# Nanobody design against an Acidobacteriota peptidoglycan-associated protein

The target, a peptidoglycan-associated protein from unclassified Acidobacteriota: MSPEVGTVSPEGSTKVSPSDSTTYVITATGPGGSADASARVTLSAPPPPPAPEAPKPSLEEIFAREVRDAYFDYDRAEIRADAREALGKTADFLKNYPQVKVTVEGHCDERGSTEYNLALGDRRASAAKQYLVTLGVSADRLGTVSFGKEKPFCNEHAEPCWQQNRRGHFVMAR

The starting nanobody, numbered sequentially along the chain: QVQLQESGGGLVQPGGSLRLSCAASGTILIGYPLGWYRQAPGKERELVASINPGGRTAYAESVEGRFTISRDNVKNTLYLQMNSLKPEDTAMYYCRDFSPRSWGQGTQVTVSS

Co-folded model of the target and the binder:
């Protein structure tokens, strides 16, 4: 029923190439007797034809994929749990690409004065920057700017839009 | 770029449920906040639900507790589960990524008393 890979050493790996979904059984034999382990290799649908030349993503594409906005609650600049997860991924990206510098843009929803929201946006950008610093990103790689409520992502007067405007947004500098 | 196609609308009795789907083609939606809008005849378009890339949702007061927005990043699909439907939920429903684009066809939801 299942092909076996044969007897292997206590540590090691063996490469297999099945043509169909297959369960492999590995038997380890030693002074204390034998033990079995199994692994199932499951084949997915046939792969598509070979793609044109290898899709090597640009830095900009990787950035857009891995660096995400940090979102905030109404009238707050505290880093929420979901924002901590997003900032963690951003920190990982920045550590993998040490030449990259970013600007953190602080944004607010429409409620409140322009002056108040410029200050709130600044606090949001600063909070996101500080959190990245605690994760090991050098502060000199992180700029901040506040747009307050002046660059809205959407204009509807409702929470689904307001939430999307309450954010720290990242752009590559330089 | 990304093309979004709504489906799942239909005629339903008050109190009933529907699940709308929004299939994206082309670019993966993982990095974009998404939303559902609706427009009843003679009324302005209304944003009723949004979801950010991290999964945080937000709802208009008129649908909170009854509607649930969700996303499946593997299928590149956005959903709106609509429960406890009311006649005032009757509208054409649209999904969007909040970019400045023309509106698509939408999917009609009709709640008939």
């Amino acid at each position: 029923m299942s092909p076996e890979v044969g007897t292997v050493s206590p540590e090691g790996s063996t490469k297999v190439s099945p043509s169909d979904s297959t369960t492999y059984v590995i038997t380890a034999t030693g002074p204390g007797g034998s033990a079995d382990a199994s692994a199932r290799v499951t084949l997915s649908a046939p792969p598509p034809p070979p793609a044109p030349e290898a899709p090597k993503p640009s830095l900009e594409e990787i950035f857009a994929r891995e660096v995400r906005d940090a979102y905030f609650d109404y009238d707050r600049a505290e880093i929420r749990a979901d924002a901590r997860e997003a900032l963690g991924k951003t920190a990982d990206f920045l550590k993998n690409y040490p030449q990259v510098k970013v600007t953190v843009e602080g944004h607010c929803d429409e409620r409140g004065s322009t002056e108040y929201n410029l200050a709130l946006g600044d606090r949001r950008a600063s909070a996101a920057k500080q959190y990245l610093v605690t994760l090991g990103v050098s502060a000199d790689r992180l700029g901040t700017v506040s747009f307050g409520k002046e660059k809205p992502f959407c204009n509807e007067h409702a929470e689904p839009c307001w939430q999307q405007n309450r954010r720290g947004h990242f752009v590559m500098a330089r | 770029q990304v093309q979004l196609q709504e489906s799942g609308g239909g005629l339903v009795q008050p109190g009933g449920s529907l699940r709308l789907s929004c299939a994206a083609s082309g670019t993966i939606l993982i990095g974009y906040p998404l939303g559902w809008y609706r427009q009843a005849p003679g009324k302005e378009r209304e944003l009723v639900a949004s979801i950010n890339p991290g999964g945080r949702t937000a709802y208009a007061e008129s649908v909170e507790g009854r509607f649930t927005i969700s996303r499946d990043n593997v299928k590149n699909t956005l959903y709106l589960q609509m429960n406890s439907l009311k006649p005032e939920d009757t509208a054409m429903y649209y999904c969007r990524d909040f970019s400045p684009r023309s509106w698509g066809q939408g999917t009609q939801v009709t709640v008939s008393s």

All structures and effects on binding described here were predicted by computation, and none was measured.

## CDR2 and the target helix around Pro160

The first candidate put leucine in place of Pro53 and serine in place of Ala58, both in the binder's CDR2. Pro53 had no persistent target contact, while Ala58 rested against the target's Pro160 and Gln163. The calculation disfavored the pair, and the starting design remained the baseline. No reliable binding arrangement emerged. Serine may have suited the surface beside Pro160 less well than a methyl group, or losing proline may have loosened the loop.

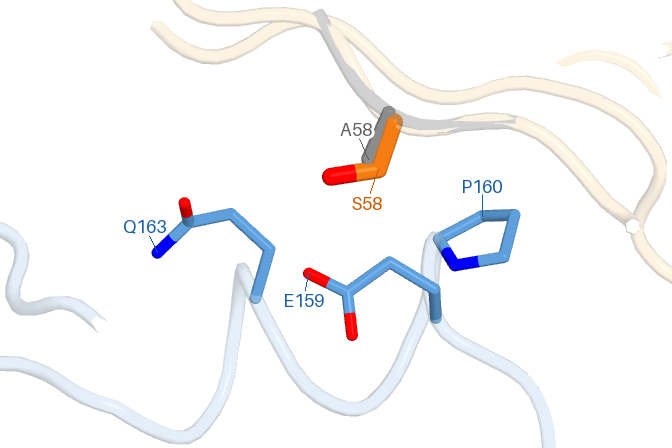
Serine in place of Ala58 near the target's Glu159, Pro160 and Gln163, overlaid on the earlier design's pose, with the old side chain gray, the new one orange and target residues blue. Here and below, any dashes link polar atoms that lie close in one sampled model; some don't hold up in repeat predictions, and the text doesn't count them.

Next came arginine in place of Ser50 and glutamine in place of Asp97. Ser50 nestled against the target's Pro160 and Gln164, hydrogen bonding to the backbone of the former and to the latter. Asp97, in CDR3, had no regular partner on the target. These replacements were predicted to be deleterious and were dropped. The candidate could not be placed with confidence, plausibly because arginine was too long for the space serine had filled.

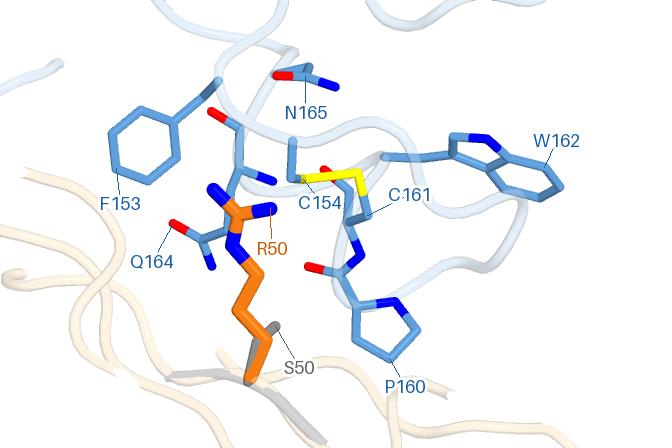
Arginine in place of Ser50, overlaid on the earlier design's pose, among target residues including Phe153, Pro160 and Gln164.

## CDR1, CDR3 and the surfaces at Ala64 and Phe153

In CDR1, one candidate carried tyrosine in place of Gly31 and glycine in place of Tyr32. Neither original residue engaged the target consistently. The exchange was predicted to be advantageous and became the baseline. Tyr31 lay against Ala64 and Arg65 on a target helix, while Gly32 stayed clear. An aromatic ring can cover a methyl group and the aliphatic stem of arginine, so the added contact was a likely contributor, although the two replacements were not tested separately.

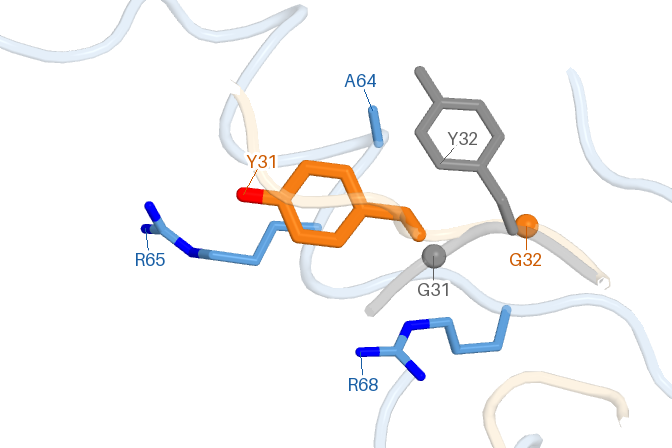
Tyrosine in place of Gly31 and glycine in place of Tyr32, with the target's Ala64, Arg65 and Arg68.

Leucine in place of Tyr31 was then combined with glycine in place of Tyr59. Tyr31 covered the target's Ala64 and Arg65, whereas Tyr59 only grazed Glu159 and Pro160. This combination was disfavored by the calculation, leaving the baseline unchanged. Its position on the target was uncertain. Reducing Tyr59 to glycine may have removed support from the strand following the CDR2 turn, an effect that target contacts alone would not reveal.

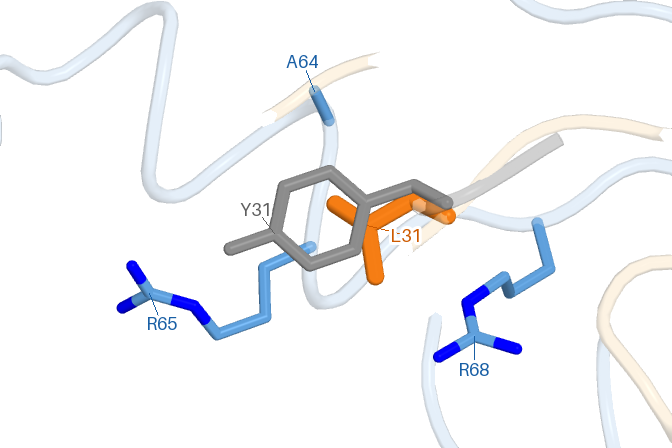
Leucine in place of Tyr31, beside the target's Ala64, Arg65 and Arg68.

A CDR3 candidate had valine in place of Asp97 and isoleucine in place of Phe98. Asp97 now brushed the target's Phe153, and Phe98 sat against Phe153 and Cys154 in the same target loop. The changes were predicted to be damaging and were not kept. With no dependable model of the complex, the cause stayed open. Side chains that branch next to the backbone may have fitted this short CDR3 poorly.

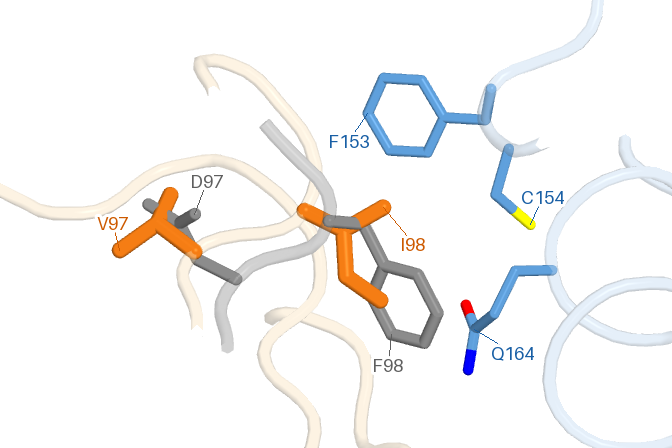
Valine in place of Asp97 and isoleucine in place of Phe98, with the target's Phe153, Cys154 and Gln164.

Another candidate introduced alanine in place of Pro33 and leucine in place of Phe98. Pro33 touched the target's Phe153 and Gln164, and Phe98 touched Phe153 and Cys154. The calculation favored the baseline over this pair. Ala33 kept the same partners, Leu98 retained only Phe153, and the binder's Arg56 gained a hydrogen bond to the target's Gln163. Shrinking both residues together may have left Phe153 less well enclosed.

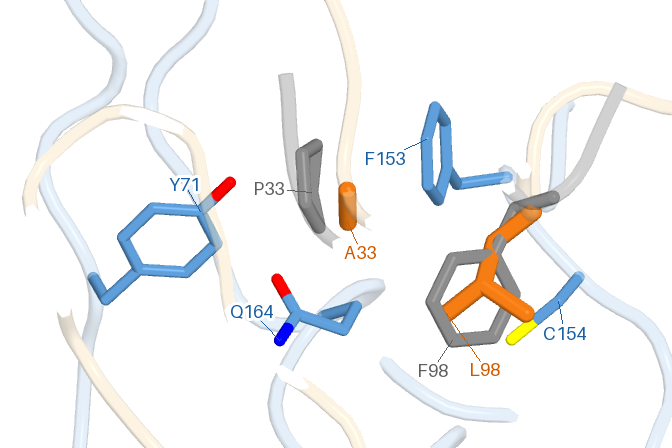
Alanine in place of Pro33 and leucine in place of Phe98, near the target's Tyr71, Phe153, Cys154 and Gln164.

## CDR2 and the surface around Tyr71

Tyrosine in place of Asn52 was paired with glutamine in place of Pro53. In the baseline, Asn52 leaned on the target's Tyr71 and Pro53 on its Arg68. The pair was predicted to be strongly deleterious and was set aside. No convincing bound position was found. A bulky ring at position 52 could have crowded Tyr71, though a contribution from Gln53 could not be excluded.

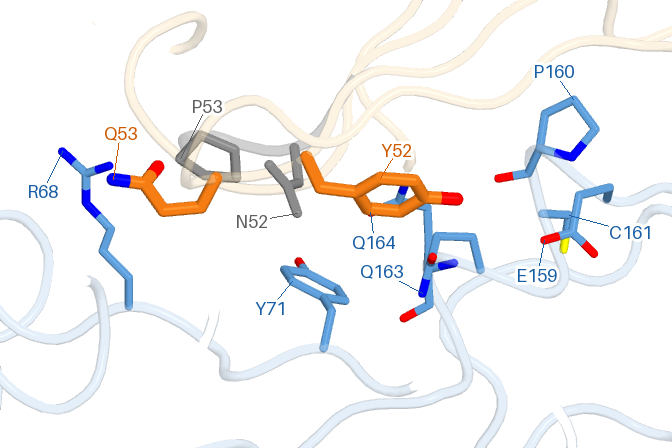
Tyrosine in place of Asn52 and glutamine in place of Pro53, overlaid on the earlier design's pose, near target residues including Arg68, Tyr71 and Gln164.

The following candidate used isoleucine in place of Arg56 and arginine in place of Ser99. Arg56 formed a salt bridge with the target's Asp73 but also pressed against the like-charged Arg80. Ser99 had no lasting target contact. The calculation strongly favored this candidate, and both replacements entered the baseline. Ile56 fitted against the target's Tyr71, Asp82 and Gln163, with its backbone hydrogen bonded to Gln164, while Arg99 made no consistent contact. Relief of charge repulsion and better nonpolar packing probably outweighed the lost salt bridge, although the share due to Arg99 was unknown.

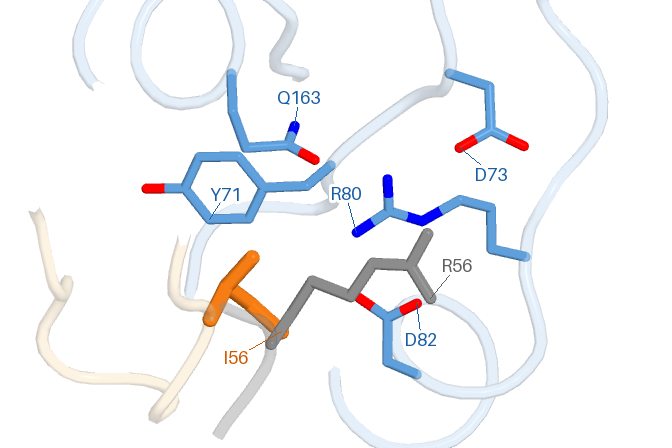
Isoleucine in place of Arg56, with the target's Tyr71, Asp73, Arg80, Asp82 and Gln163.

Proline in place of Ile56 was then tried with histidine in place of Tyr59. Ile56 met the target's Tyr71, Asp82, Gln163 and Gln164, and Tyr59 skimmed Glu159 and Pro160. These replacements were predicted to be severely damaging, so the baseline stood. Pro56 kept only Asp82, His59 remained peripheral, and the binder's Pro33 lost touch with the target's Gln164. Proline has less reach than isoleucine and no backbone NH, which could account for the lost packing and hydrogen bond.

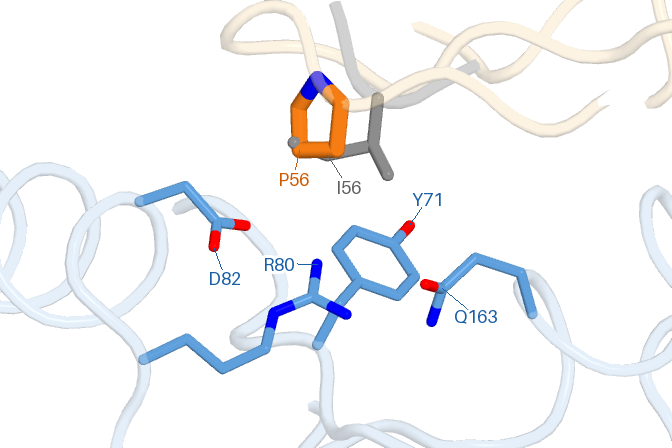
Proline in place of Ile56, beside the target's Tyr71, Arg80, Asp82 and Gln163.

## The Phe153 loop, Gln164 and the Arg68 edge

One candidate combined glutamate in place of Ile30 with leucine in place of Phe98. Ile30 had no settled contact with the target, and Phe98 rested on its Phe153 and Cys154. The net effect was predicted to be neutral, and neither replacement was adopted. Glu30 stayed away from the target, while Leu98 held both of phenylalanine's partners. Elsewhere in the binder, Arg99 reached Phe153 and Ser50 lost its packing against Gln164. Leucine apparently could stand in for the ring in this setting.

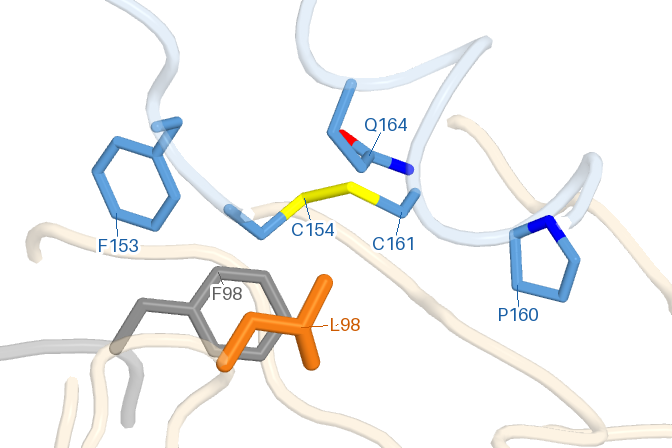
Leucine in place of Phe98, among target residues including Phe153, Cys154 and Gln164.

Aspartate in place of Ser50 came next, with alanine in place of Gly54. Ser50 was hydrogen bonded to the target's Pro160 backbone and Gln164, and Gly54 lightly touched Arg68. The calculation strongly disfavored the candidate, which was discarded. Its binding arrangement was unresolved. Aspartate would have brought charge into a confined site and could not donate a hydrogen bond as serine did. Together with the arginine result, this suggested a need for a small, uncharged residue at position 50.

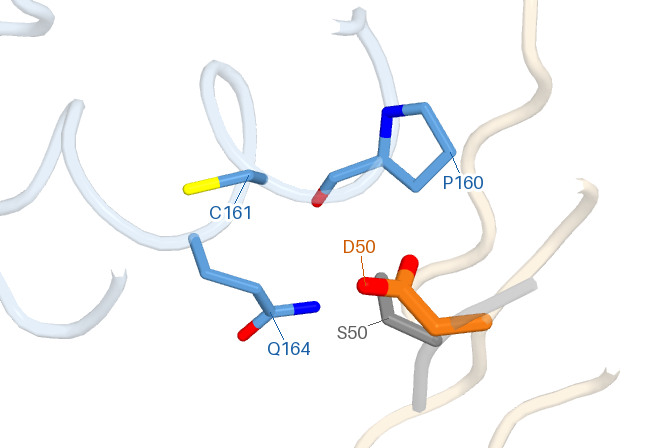
Aspartate in place of Ser50, facing the target's Pro160, Cys161 and Gln164.

Leucine in place of Tyr31 returned, now with valine in place of Pro53. Tyr31 lay across the target's Ala64 and Arg65, while Pro53 was at the fringe of Arg68. The pair was predicted to be tolerated without benefit, and the baseline was retained. Leu31 only brushed Ala64, but Val53 made fuller contact with Arg68, so a loss and a gain may have cancelled. Neither Tyr31 nor Pro53 appeared indispensable, which cast more suspicion on Gly59 and Ser58 in the earlier pairings.

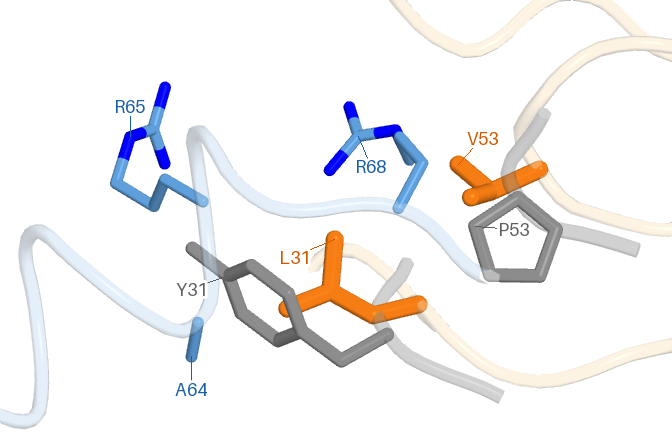
Leucine in place of Tyr31 and valine in place of Pro53, with the target's Ala64, Arg65 and Arg68.

## CDR2 between Gln163 and Arg68

Serine in place of Ala58 was revisited alongside leucine in place of Phe98. Ala58 now sat against the target's Glu159 and Gln163, and Phe98 against Phe153 and Cys154. This candidate was predicted to be deleterious and was not carried forward. Ser58 hydrogen bonded to the Glu159 backbone and still met Gln163, while Leu98 kept the old contacts and added Gln164. The contacts did not explain the decline. Because Leu98 had been tolerated with Glu30, serine was the likelier cause, perhaps through the cost of burying its hydroxyl.

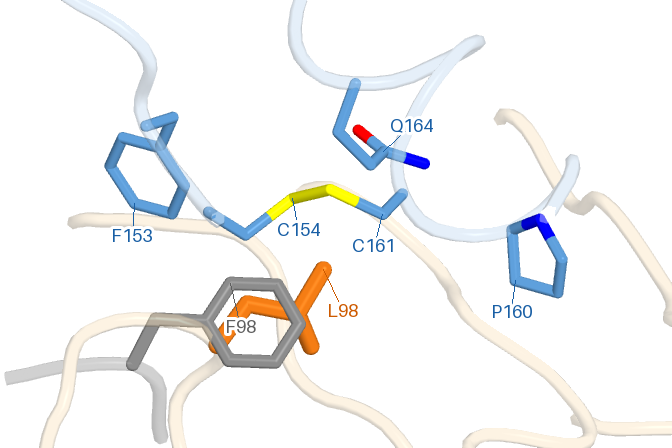
Leucine in place of Phe98, shown with the target's Phe153, Cys154, Pro160, Cys161 and Gln164.

A further candidate had glutamine in place of Ile51 and asparagine in place of Ala58. Ile51 made marginal contact with the target's Gln164, and Ala58 abutted Glu159 and Gln163. The calculation heavily disfavored these replacements, and the baseline held. The complex could not be modelled reliably. Asparagine may have been too large against the helix, while glutamine could have disturbed a position that usually faces into the nanobody fold.

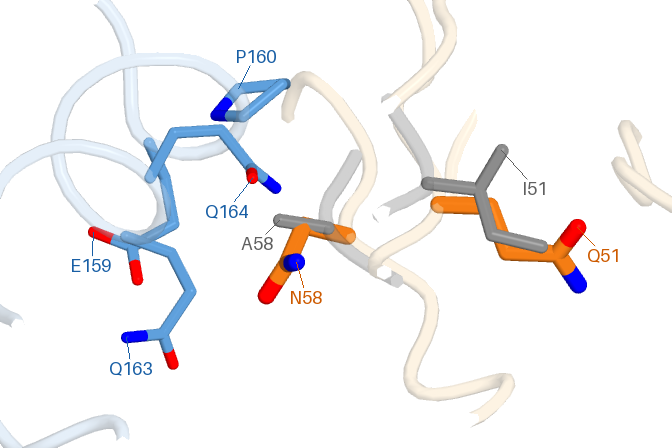
Glutamine in place of Ile51 and asparagine in place of Ala58, near the target's Glu159, Pro160, Gln163 and Gln164.

Lysine in place of Ile56 was tested with methionine in place of Ala58. Ile56 engaged the target's Tyr71, Asp82, Gln163 and Gln164, and Ala58 its Glu159 and Gln163. Together they were predicted to be highly damaging, and neither was kept. No trustworthy placement resulted. Lysine would have restored positive charge near the target's Arg80, and methionine probably needed more room than position 58 offered.

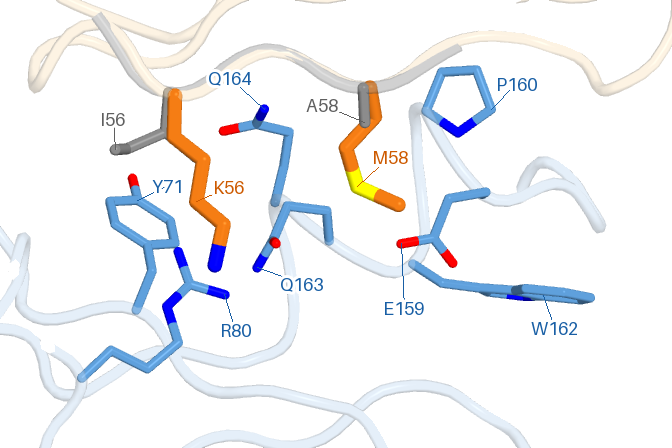
Lysine in place of Ile56 and methionine in place of Ala58, overlaid on the earlier design's pose, near target residues including Tyr71, Arg80, Glu159 and Gln163.

Tyrosine in place of Gly32 was combined with aspartate in place of Gly54. Gly32 had no stable target contact, and Gly54 just reached the target's Arg68. The result was predicted to be neutral, so the baseline stayed. Tyr32 remained uninvolved. Asp54 lay against the target's Arg68 and Tyr71 and formed a salt bridge with Arg68, but came close to the like-charged Asp69. The binder's Pro33 and Ser50 also lost their packing against the target's Gln164. These costs may have offset the new salt bridge.

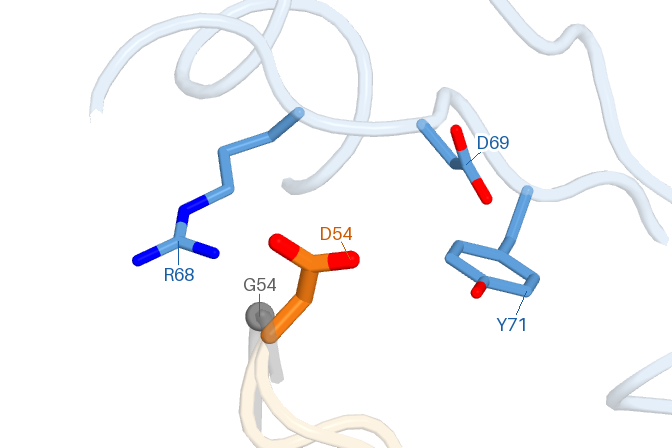
Aspartate in place of Gly54, with the target's Arg68, Asp69 and Tyr71.

## The resulting interface

The best design carried Tyr31, Gly32, Ile56 and Arg99. The calculation strongly favored it over the starting nanobody, and its interface was modelled with confidence.

Its sequence: QVQLQESGGGLVQPGGSLRLSCAASGTILIYGPLGWYRQAPGKERELVASINPGGITAYAESVEGRFTISRDNVKNTLYLQMNSLKPEDTAMYYCRDFRPRSWGQGTQVTVSS

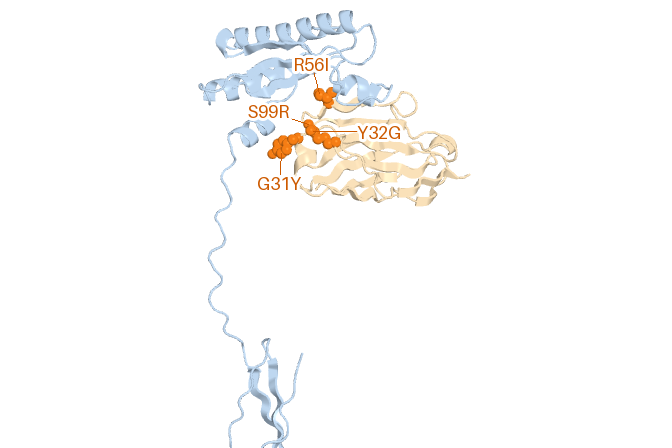
The whole final complex, with the target pale blue, the binder pale orange and side chains that differ from the start as orange spheres.

The predictions favored a close fit along the target helix from Glu159 to Gln164, with a small hydrogen-bonding serine at binder position 50 and a compact alanine at 58. The binder's Asn52 hydrogen bonded to the target's Tyr71 and Gln164, and an uncharged, hydrophobic isoleucine suited position 56 beside Tyr71 and Gln163. Framework residues, never varied, also contributed: Tyr37 hydrogen bonded to the target's Glu156, Leu47 met Glu156, Pro160 and Cys161, and Ala60 touched Pro160.

The target's Phe153 was well served by nonpolar cover from Pro33 and Phe98, with leucine at 98 tolerated in only one pairing. Tyr31 extended the interface to the target's Ala64 and Arg65, though that edge and the one at Arg68 appeared more forgiving.

Since replacements came in pairs, preferences at single positions remained inferences. On that basis, the predictions argued against charge or bulk at 50, a large ring at 52, positive charge or proline at 56, and anything larger or more polar than alanine at 58. An extra hydrogen bond or salt bridge did not by itself ensure better predicted binding.